# Nanobody substitutions against a Gemmatimonadaceae toxin

The target was a toxin from a Gemmatimonadaceae bacterium, possibly a single domain of it: MLLTYVLSSVARDDLLSIWAFTADRWDEDQADVYIDAIIVRFAWLTRNAGLWHERSELGDGIHSYPEESHVIIFRAVDAKLQIIRVPHASMDLDQHVP

The starting nanobody, numbered sequentially along its chain, was: DVQLVESGGGSVQAGGSLRLSCAASGRTSRLKVMAWFRQAPGKEREFVVAILLSGGLTSYADSVKGRFTISVDNAKDTVYLQMNSLKPEDTAVYYCAATRFSTTSESLMRYWGLGTQVTVSS

Structure prediction before any mutation:
Amino acid sequence: MLLTYVLSSVARDDLLSIWAFTADRWDEDQADVYIDAIIVRFAWLTRNAGLWHERSELGDGIHSYPEESHVIIFRAVDAKLQIIRVPHASMDLDQHVP
Amino acid sequence: DVQLVESGGGSVQAGGSLRLSCAASGRTSRLKVMAWFRQAPGKEREFVVAILLSGGLTSYADSVKGRFTISVDNAKDTVYLQMNSLKPEDTAVYYCAATRFSTTSESLMRYWGLGTQVTVSS
């Protein structure tokens, strides 16, 4: 069965913050490209479960995958990929994963 | 800075057809996807169909595949939803949505219309 993905409200807020930061630093076109790459990766992850990085230290069933300067934190729930957070790769994940 | 206006809703008997329109105005040049969602009373809003504005790639919910067809007139920044073989289950408020990203996810739609009512009676 093909998985779909859903975003938590916090993950959506993470994307908005990333967009705002990128647009302020560079421009809206570059921000759109950067965010779109992350969003395309969500769909890719639903099709590539064998390539997920297990992160059980962050919680039961938690996985990660890097994209550019950020890390996608997610888990599979009821045939859906739940996108939990999208923190910067340099952040302490213990404090930012619910 | 983008406004979406739906039109074409109404009442029709089961088996009938309706054609919805969604006109986008404002700063539309960055839009990548336009989509239709619907919400029946007491139910969660659900995905119906989306189209990638460049290239025309479409994605349909299984419940409408073969009965609904989305199309786009890029010269007018307008998408159309042809709804054929309508069923009472299709009764809902239909919302046009749009985003600058390659997605069909409701949570990533940035712009929303106010909706148009479609009622299908048995």

All structures and binding effects described here were computed, and none was measured.

## The acidic helix and its neighbors

The first variant, K32N+R100H, scored below the starting design. Binder K32 in CDR1 and R100 in CDR3 had formed salt bridges with target D36 and D32, respectively, and the variant could not be placed reliably. Removing two positive charges opposite an acidic helix was a plausible cause, though their shares could not be separated.

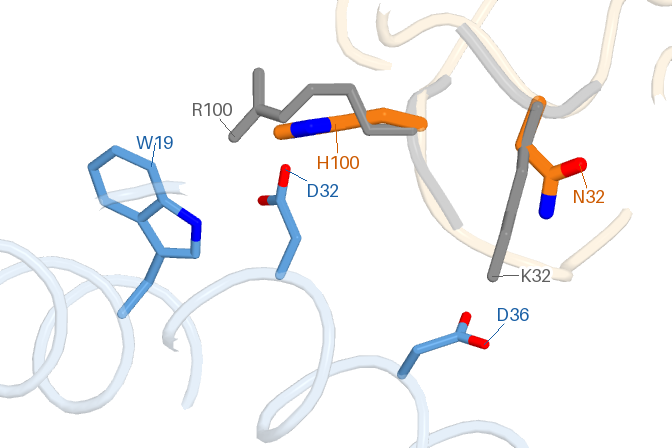
K32N+R100H is shown with target W19, D32 and D36, with old side chains gray, new ones orange and target residues blue. Dashes in these pictures mark polar contacts in a single prediction; a bond that most other predictions lack is treated as absent in the text.

R30K+S102T+S105D ranked better and became the working design. In CDR3, T102 kept serine's backbone and side-chain hydrogen bonds to target D36 and, with its extra methyl group, also reached V40. In CDR1, K30 retained only the D29 salt bridge, where arginine had also paired with target E28 and D32. Position 105 went from no stable contact to grazing target L7. Binder S59 and T104 now met target L2, and binder R110 paired with D32. No single substitution could be credited.

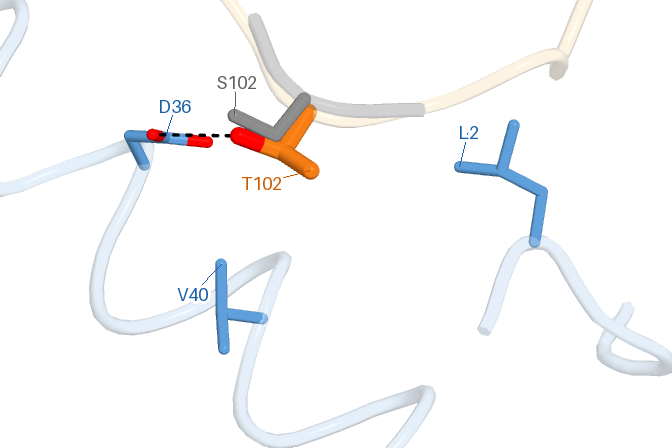
S102T is shown with target L2, D36 and V40.

S59P+T102Y was predicted to be very damaging. Binder S59 in CDR2 had rested against target L2, and T102 against D36 and V40, but no convincing complex remained. Tyrosine may have been too large for threonine's site, or proline may have distorted the backbone.

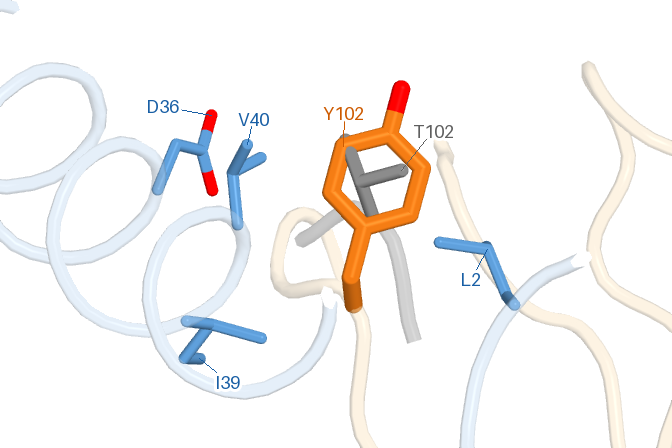
T102Y is shown with target L2, D36, I39 and V40.

S59K+T102S+L108T also scored far below the working design, with no dependable binding mode. Serine at 102 had already supported a complex in the starting design. That cast more suspicion on the charge placed beside target L2, or on the shorter, more polar residue replacing CDR3's L108, which had lightly touched target L7 and I39.

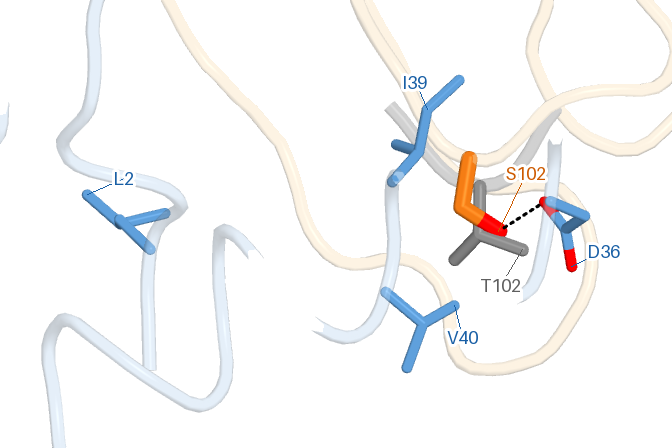
T102S is shown with target L2, D36, I39 and V40.

## CDR3 against the target's helices

F101L ranked about level with the working design and was not kept. Leucine lay against the same target residues as phenylalanine, D32, I35, D36 and I39, suggesting that this CDR3 position could cover the helix without an aromatic ring.

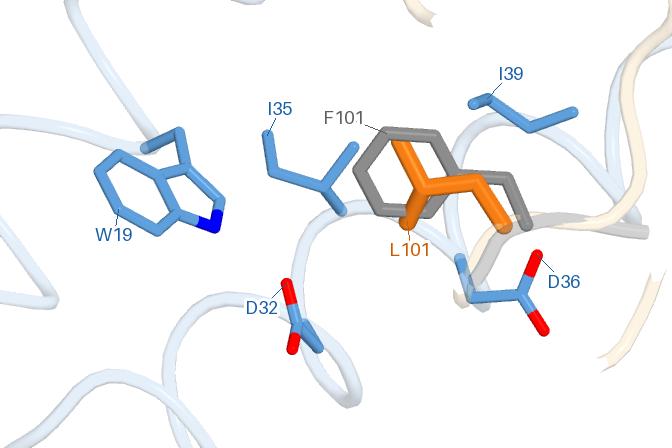
F101L is shown with target W19, D32, I35, D36 and I39.

S107A was predicted to be tolerated, without a gain, so serine stayed. Both residues sat against target R12, and the hydroxyl at this CDR3 position apparently contributed little.

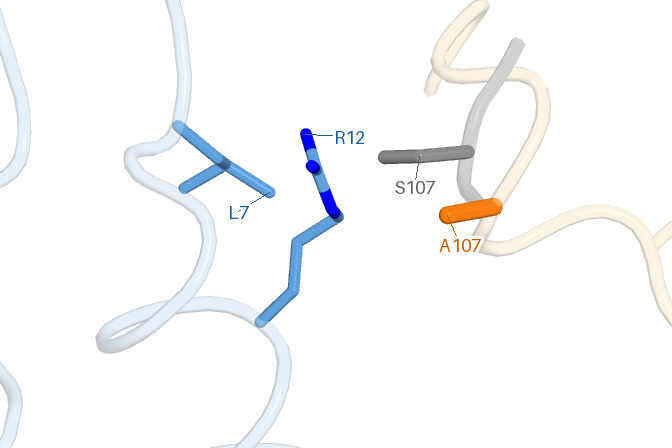
S107A is shown with target L7 and R12.

With F101I+T103V, the modelled interaction got weaker. I101 kept phenylalanine's four partners, while V103, lacking a hydroxyl, traded the hydrogen bond to target Y5 for contact with I39. Binder T102 lost target V40, although binder D105 and L108 gained R12 and L16, respectively. The missing hydrogen bond or isoleucine's branching near the backbone might each have been responsible.

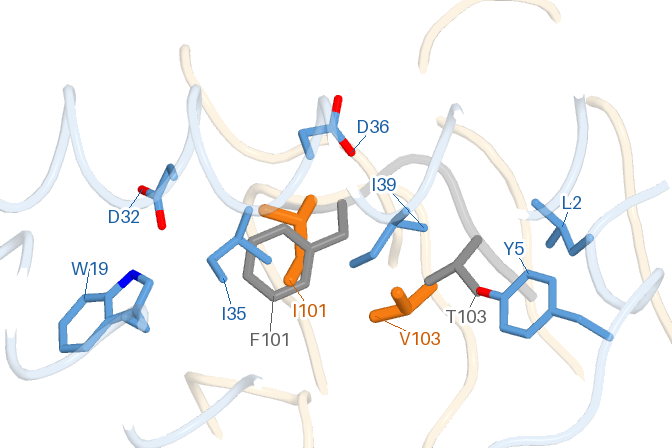
F101I+T103V is shown with target L2, Y5, W19, D32, I35, D36 and I39.

## CDR2 and the target's N-terminal segment

L57F+L108K ranked far worse, and its position on the target was uncertain. Binder L57 in CDR2 had only brushed target M1. Lysine at 108 would bring a charge up to the nonpolar target L7 and I39, a likely penalty, though the larger ring at 57 could also have interfered.

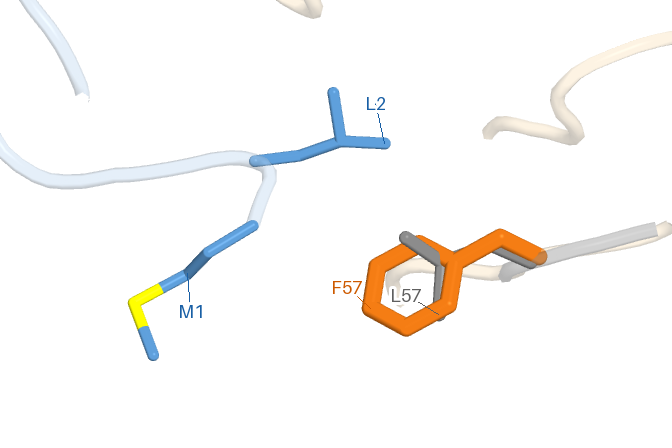
L57F, laid onto the earlier design's pose, is shown with target M1 and L2.

L52Y was predicted to be advantageous and was carried forward. Neither leucine nor tyrosine at this CDR2 position held a stable contact with the target, and binder S59 and T104 lost theirs with target L2. The contacts did not explain the gain; an indirect effect on loop shape was one possibility.

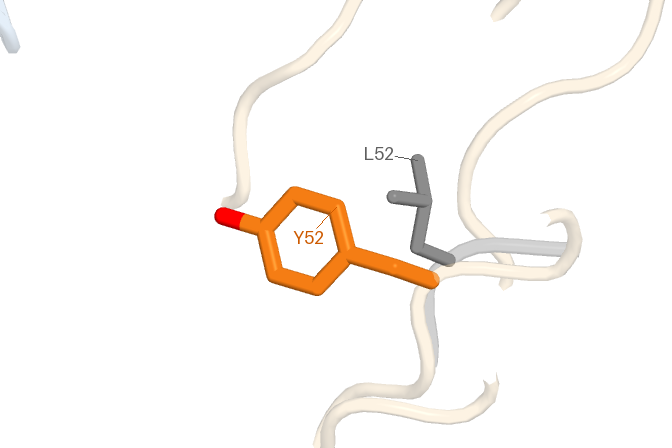
L52Y is shown, with no target residue near enough to draw.

## The center and flanks of CDR3

F101L, now alongside Y52, again left the ranking essentially unchanged and was set aside. Leucine preserved the contacts with target D32, I35, D36 and I39, but its surroundings shifted. Binder D105 formed a salt bridge with target R12 and binder R110 met W19, whereas T103 lost its bond to target Y5 and L108 left L7 and I39. Binder D1 also approached the like-charged target E28. These changes may have offset one another.

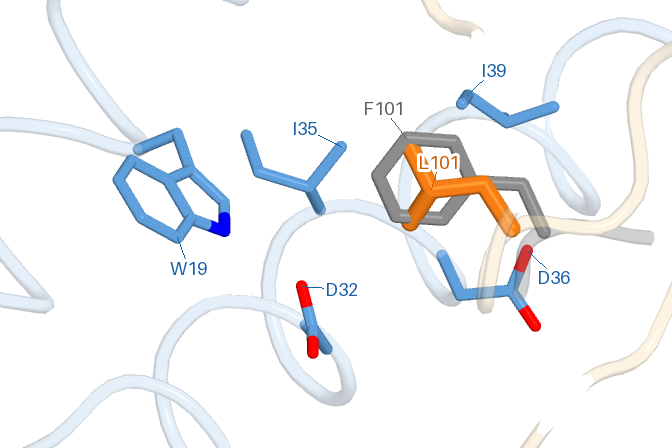
F101L is shown in the Y52 background with target W19, D32, I35, D36 and I39.

F101W+D105E strengthened the modelled interaction and gave the next working design. W101 kept all four of phenylalanine's partners, reached target W19 and hydrogen-bonded to D32. Its indole offered both a broader nonpolar face and an NH donor, a good match for a patch mixing hydrophobic and acidic residues. The longer E105 settled against target Y5, where aspartate had only skimmed Y5 and L7, and binder L108 added target L15. Either substitution could have contributed.

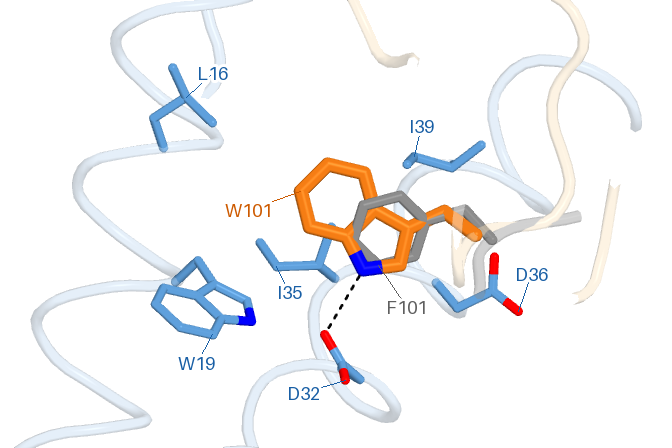
F101W is shown with target L16, W19, D32, I35, D36 and I39.

L108E alone was expected to hurt badly. Leucine had nestled against target L7, L15 and I39, and glutamate yielded no trustworthy complex. Burying a carboxylate among those side chains would be costly, and this isolated substitution supported the earlier suspicion that the site needed a hydrophobic partner.

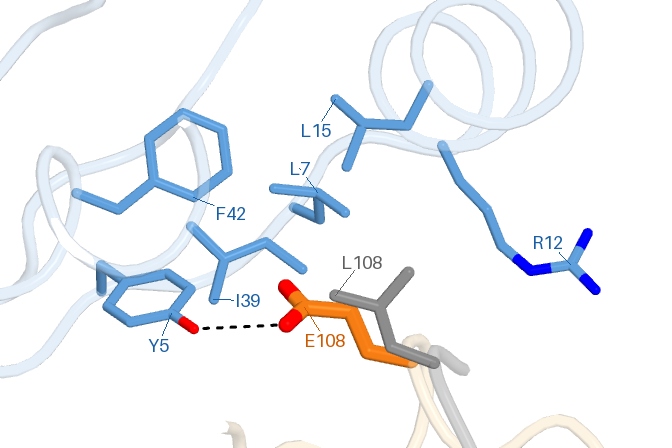
L108E is shown with target Y5, L7, R12, L15, I39 and F42.

R100H+S107N+R110G scored below the working design. H100 lost arginine's salt bridge and hardly reached target D32, and G110 gave up arginine's contact with target W19. N107 kept the backbone hydrogen bond to target R12, pressed against that residue and added a bond to the backbone of L7. Binder W101 also lost its packing against target D32, and L108 lost L15. The losses around the helices presumably outweighed asparagine's additions.

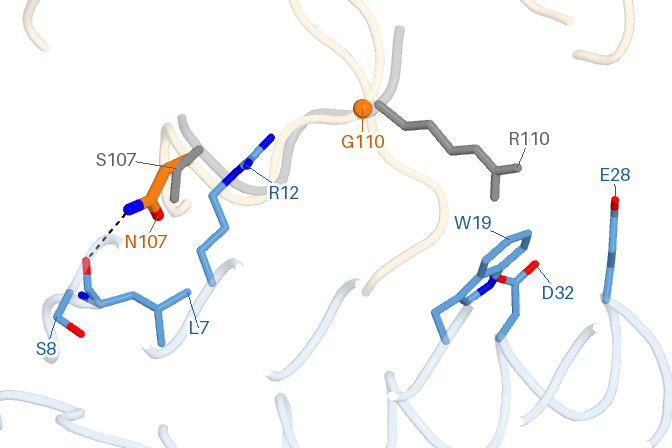
S107N and R110G are shown with target L7, S8, R12, W19, E28 and D32.

The modelled interaction became much weaker with T102I+L108F. I102 still touched target D36 and bonded to it through the backbone, but lost the hydroxyl's hydrogen bond and the V40 contact. F108 kept leucine's partners, target L7, L15 and I39. Meanwhile, binder W101 no longer packed against target D32 or D36, and S107 lost its bond to R12. The larger side chains may have pushed the loop out of place.

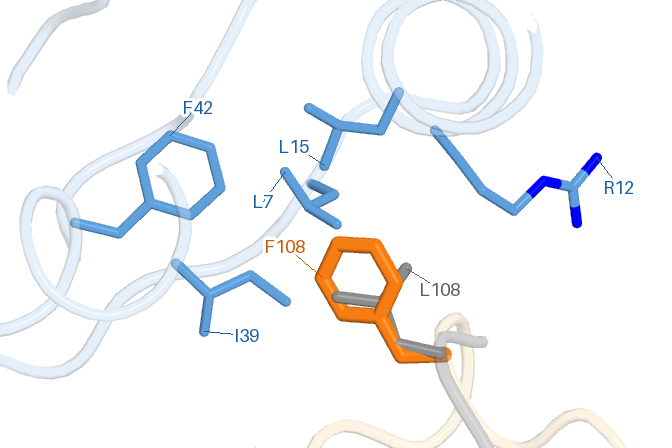
L108F is shown with target L7, R12, L15, I39 and F42.

R100K+E105K ranked better and replaced the working design. K100 stayed against target D32 without arginine's salt bridge, so that pair was evidently dispensable here. K105 kept glutamate's contact with target Y5 and added hydrogen bonds to T4 and the Y5 backbone, as a long, flexible donor can. Binder R27 in CDR1 gained a salt bridge with target D29, while L108 lost target L15. The new bonds and added positive charge toward an acidic target were plausible reasons, though neither substitution was tested alone.

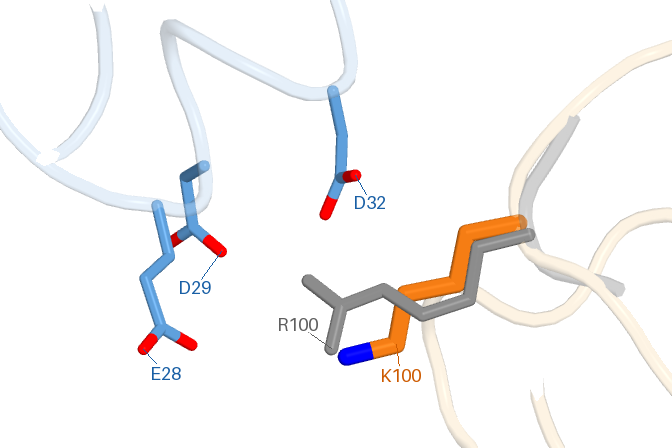
R100K is shown with target E28, D29 and D32.

R27A+L108N fell far below the working design in the ranking and had no well-defined binding mode. Alanine removed the charge that had paired with target D29, and asparagine put a polar amide where leucine had met target L7 and I39. Both could have mattered.

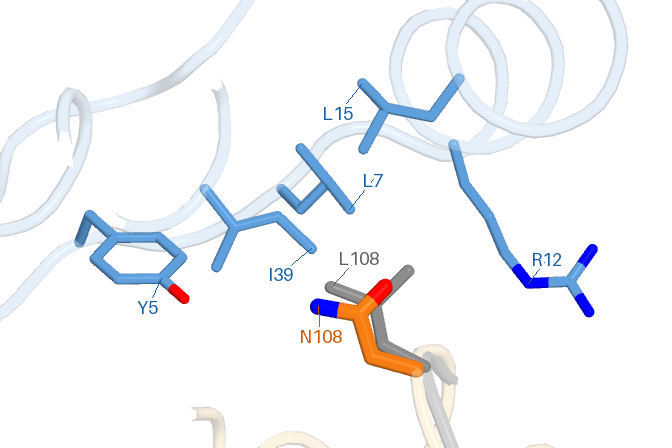
L108N, laid onto the earlier design's pose, is shown with target Y5, L7, R12, L15 and I39.

W101Y was predicted to be severely damaging. Tryptophan had spanned target W19, D32, I35, D36 and I39 and hydrogen-bonded to D32, whereas tyrosine produced no credible complex. Smaller size alone was an unlikely explanation, since phenylalanine and leucine had both fitted earlier designs. Tyrosine's hydroxyl may instead have been poorly accommodated.

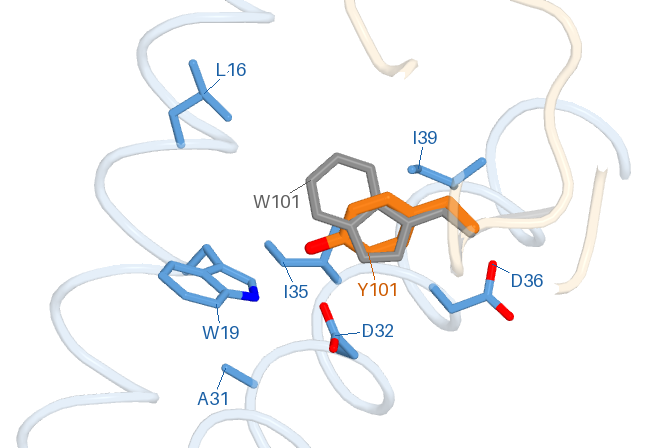
W101Y, laid onto the earlier design's pose, is shown with target L16, W19, A31, D32, I35, D36 and I39.

## What the target wants from a binder

The best design carried R30K+L52Y+R100K+F101W+S102T+S105K, ranked far better than the start and had a confidently predicted interface. Its sequence was: DVQLVESGGGSVQAGGSLRLSCAASGRTSKLKVMAWFRQAPGKEREFVVAIYLSGGLTSYADSVKGRFTISVDNAKDTVYLQMNSLKPEDTAVYYCAATKWTTTKESLMRYWGLGTQVTVSS

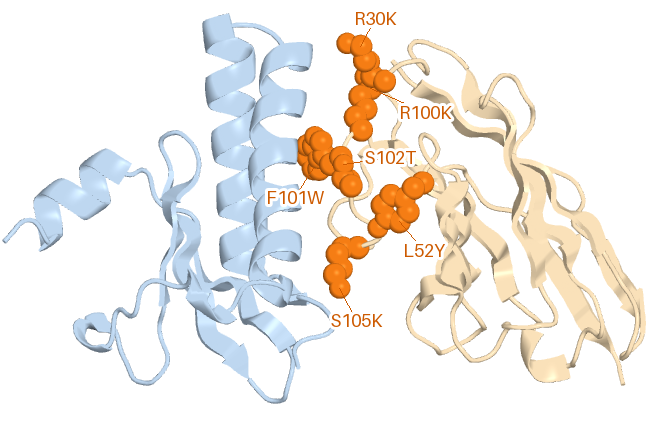
The final complex is shown with the target pale blue, the binder pale orange and side chains that differ from the start as orange spheres.

The predictions favored an interface carried mainly by CDR3. Position 101 needed a hydrophobic side chain across target I35 and I39, with tryptophan also reaching W19 and bonding to D32. Small hydroxyl-bearing residues suited 102 and 103, where threonines bonded to target D36 and Y5. Lysine suited 105, beside target T4 and Y5, while 107 held target R12 through its backbone. Leucine was preferred at 108, against target L7 and I39: every variant replacing it ranked far worse, although only glutamate was tested alone.

Around this core, the models favored positive residues facing the acidic helix, with binder R27 at target D29, K32 at D36 and K100 at D32. They also preferred tyrosine at binder position 52, for reasons the contacts left open. They argued against charged or polar residues at 108 and tyrosine at 101 and, less certainly because the substitutions came in combination, against extra bulk at 102 or 108 and removing positive charge opposite the target's aspartates.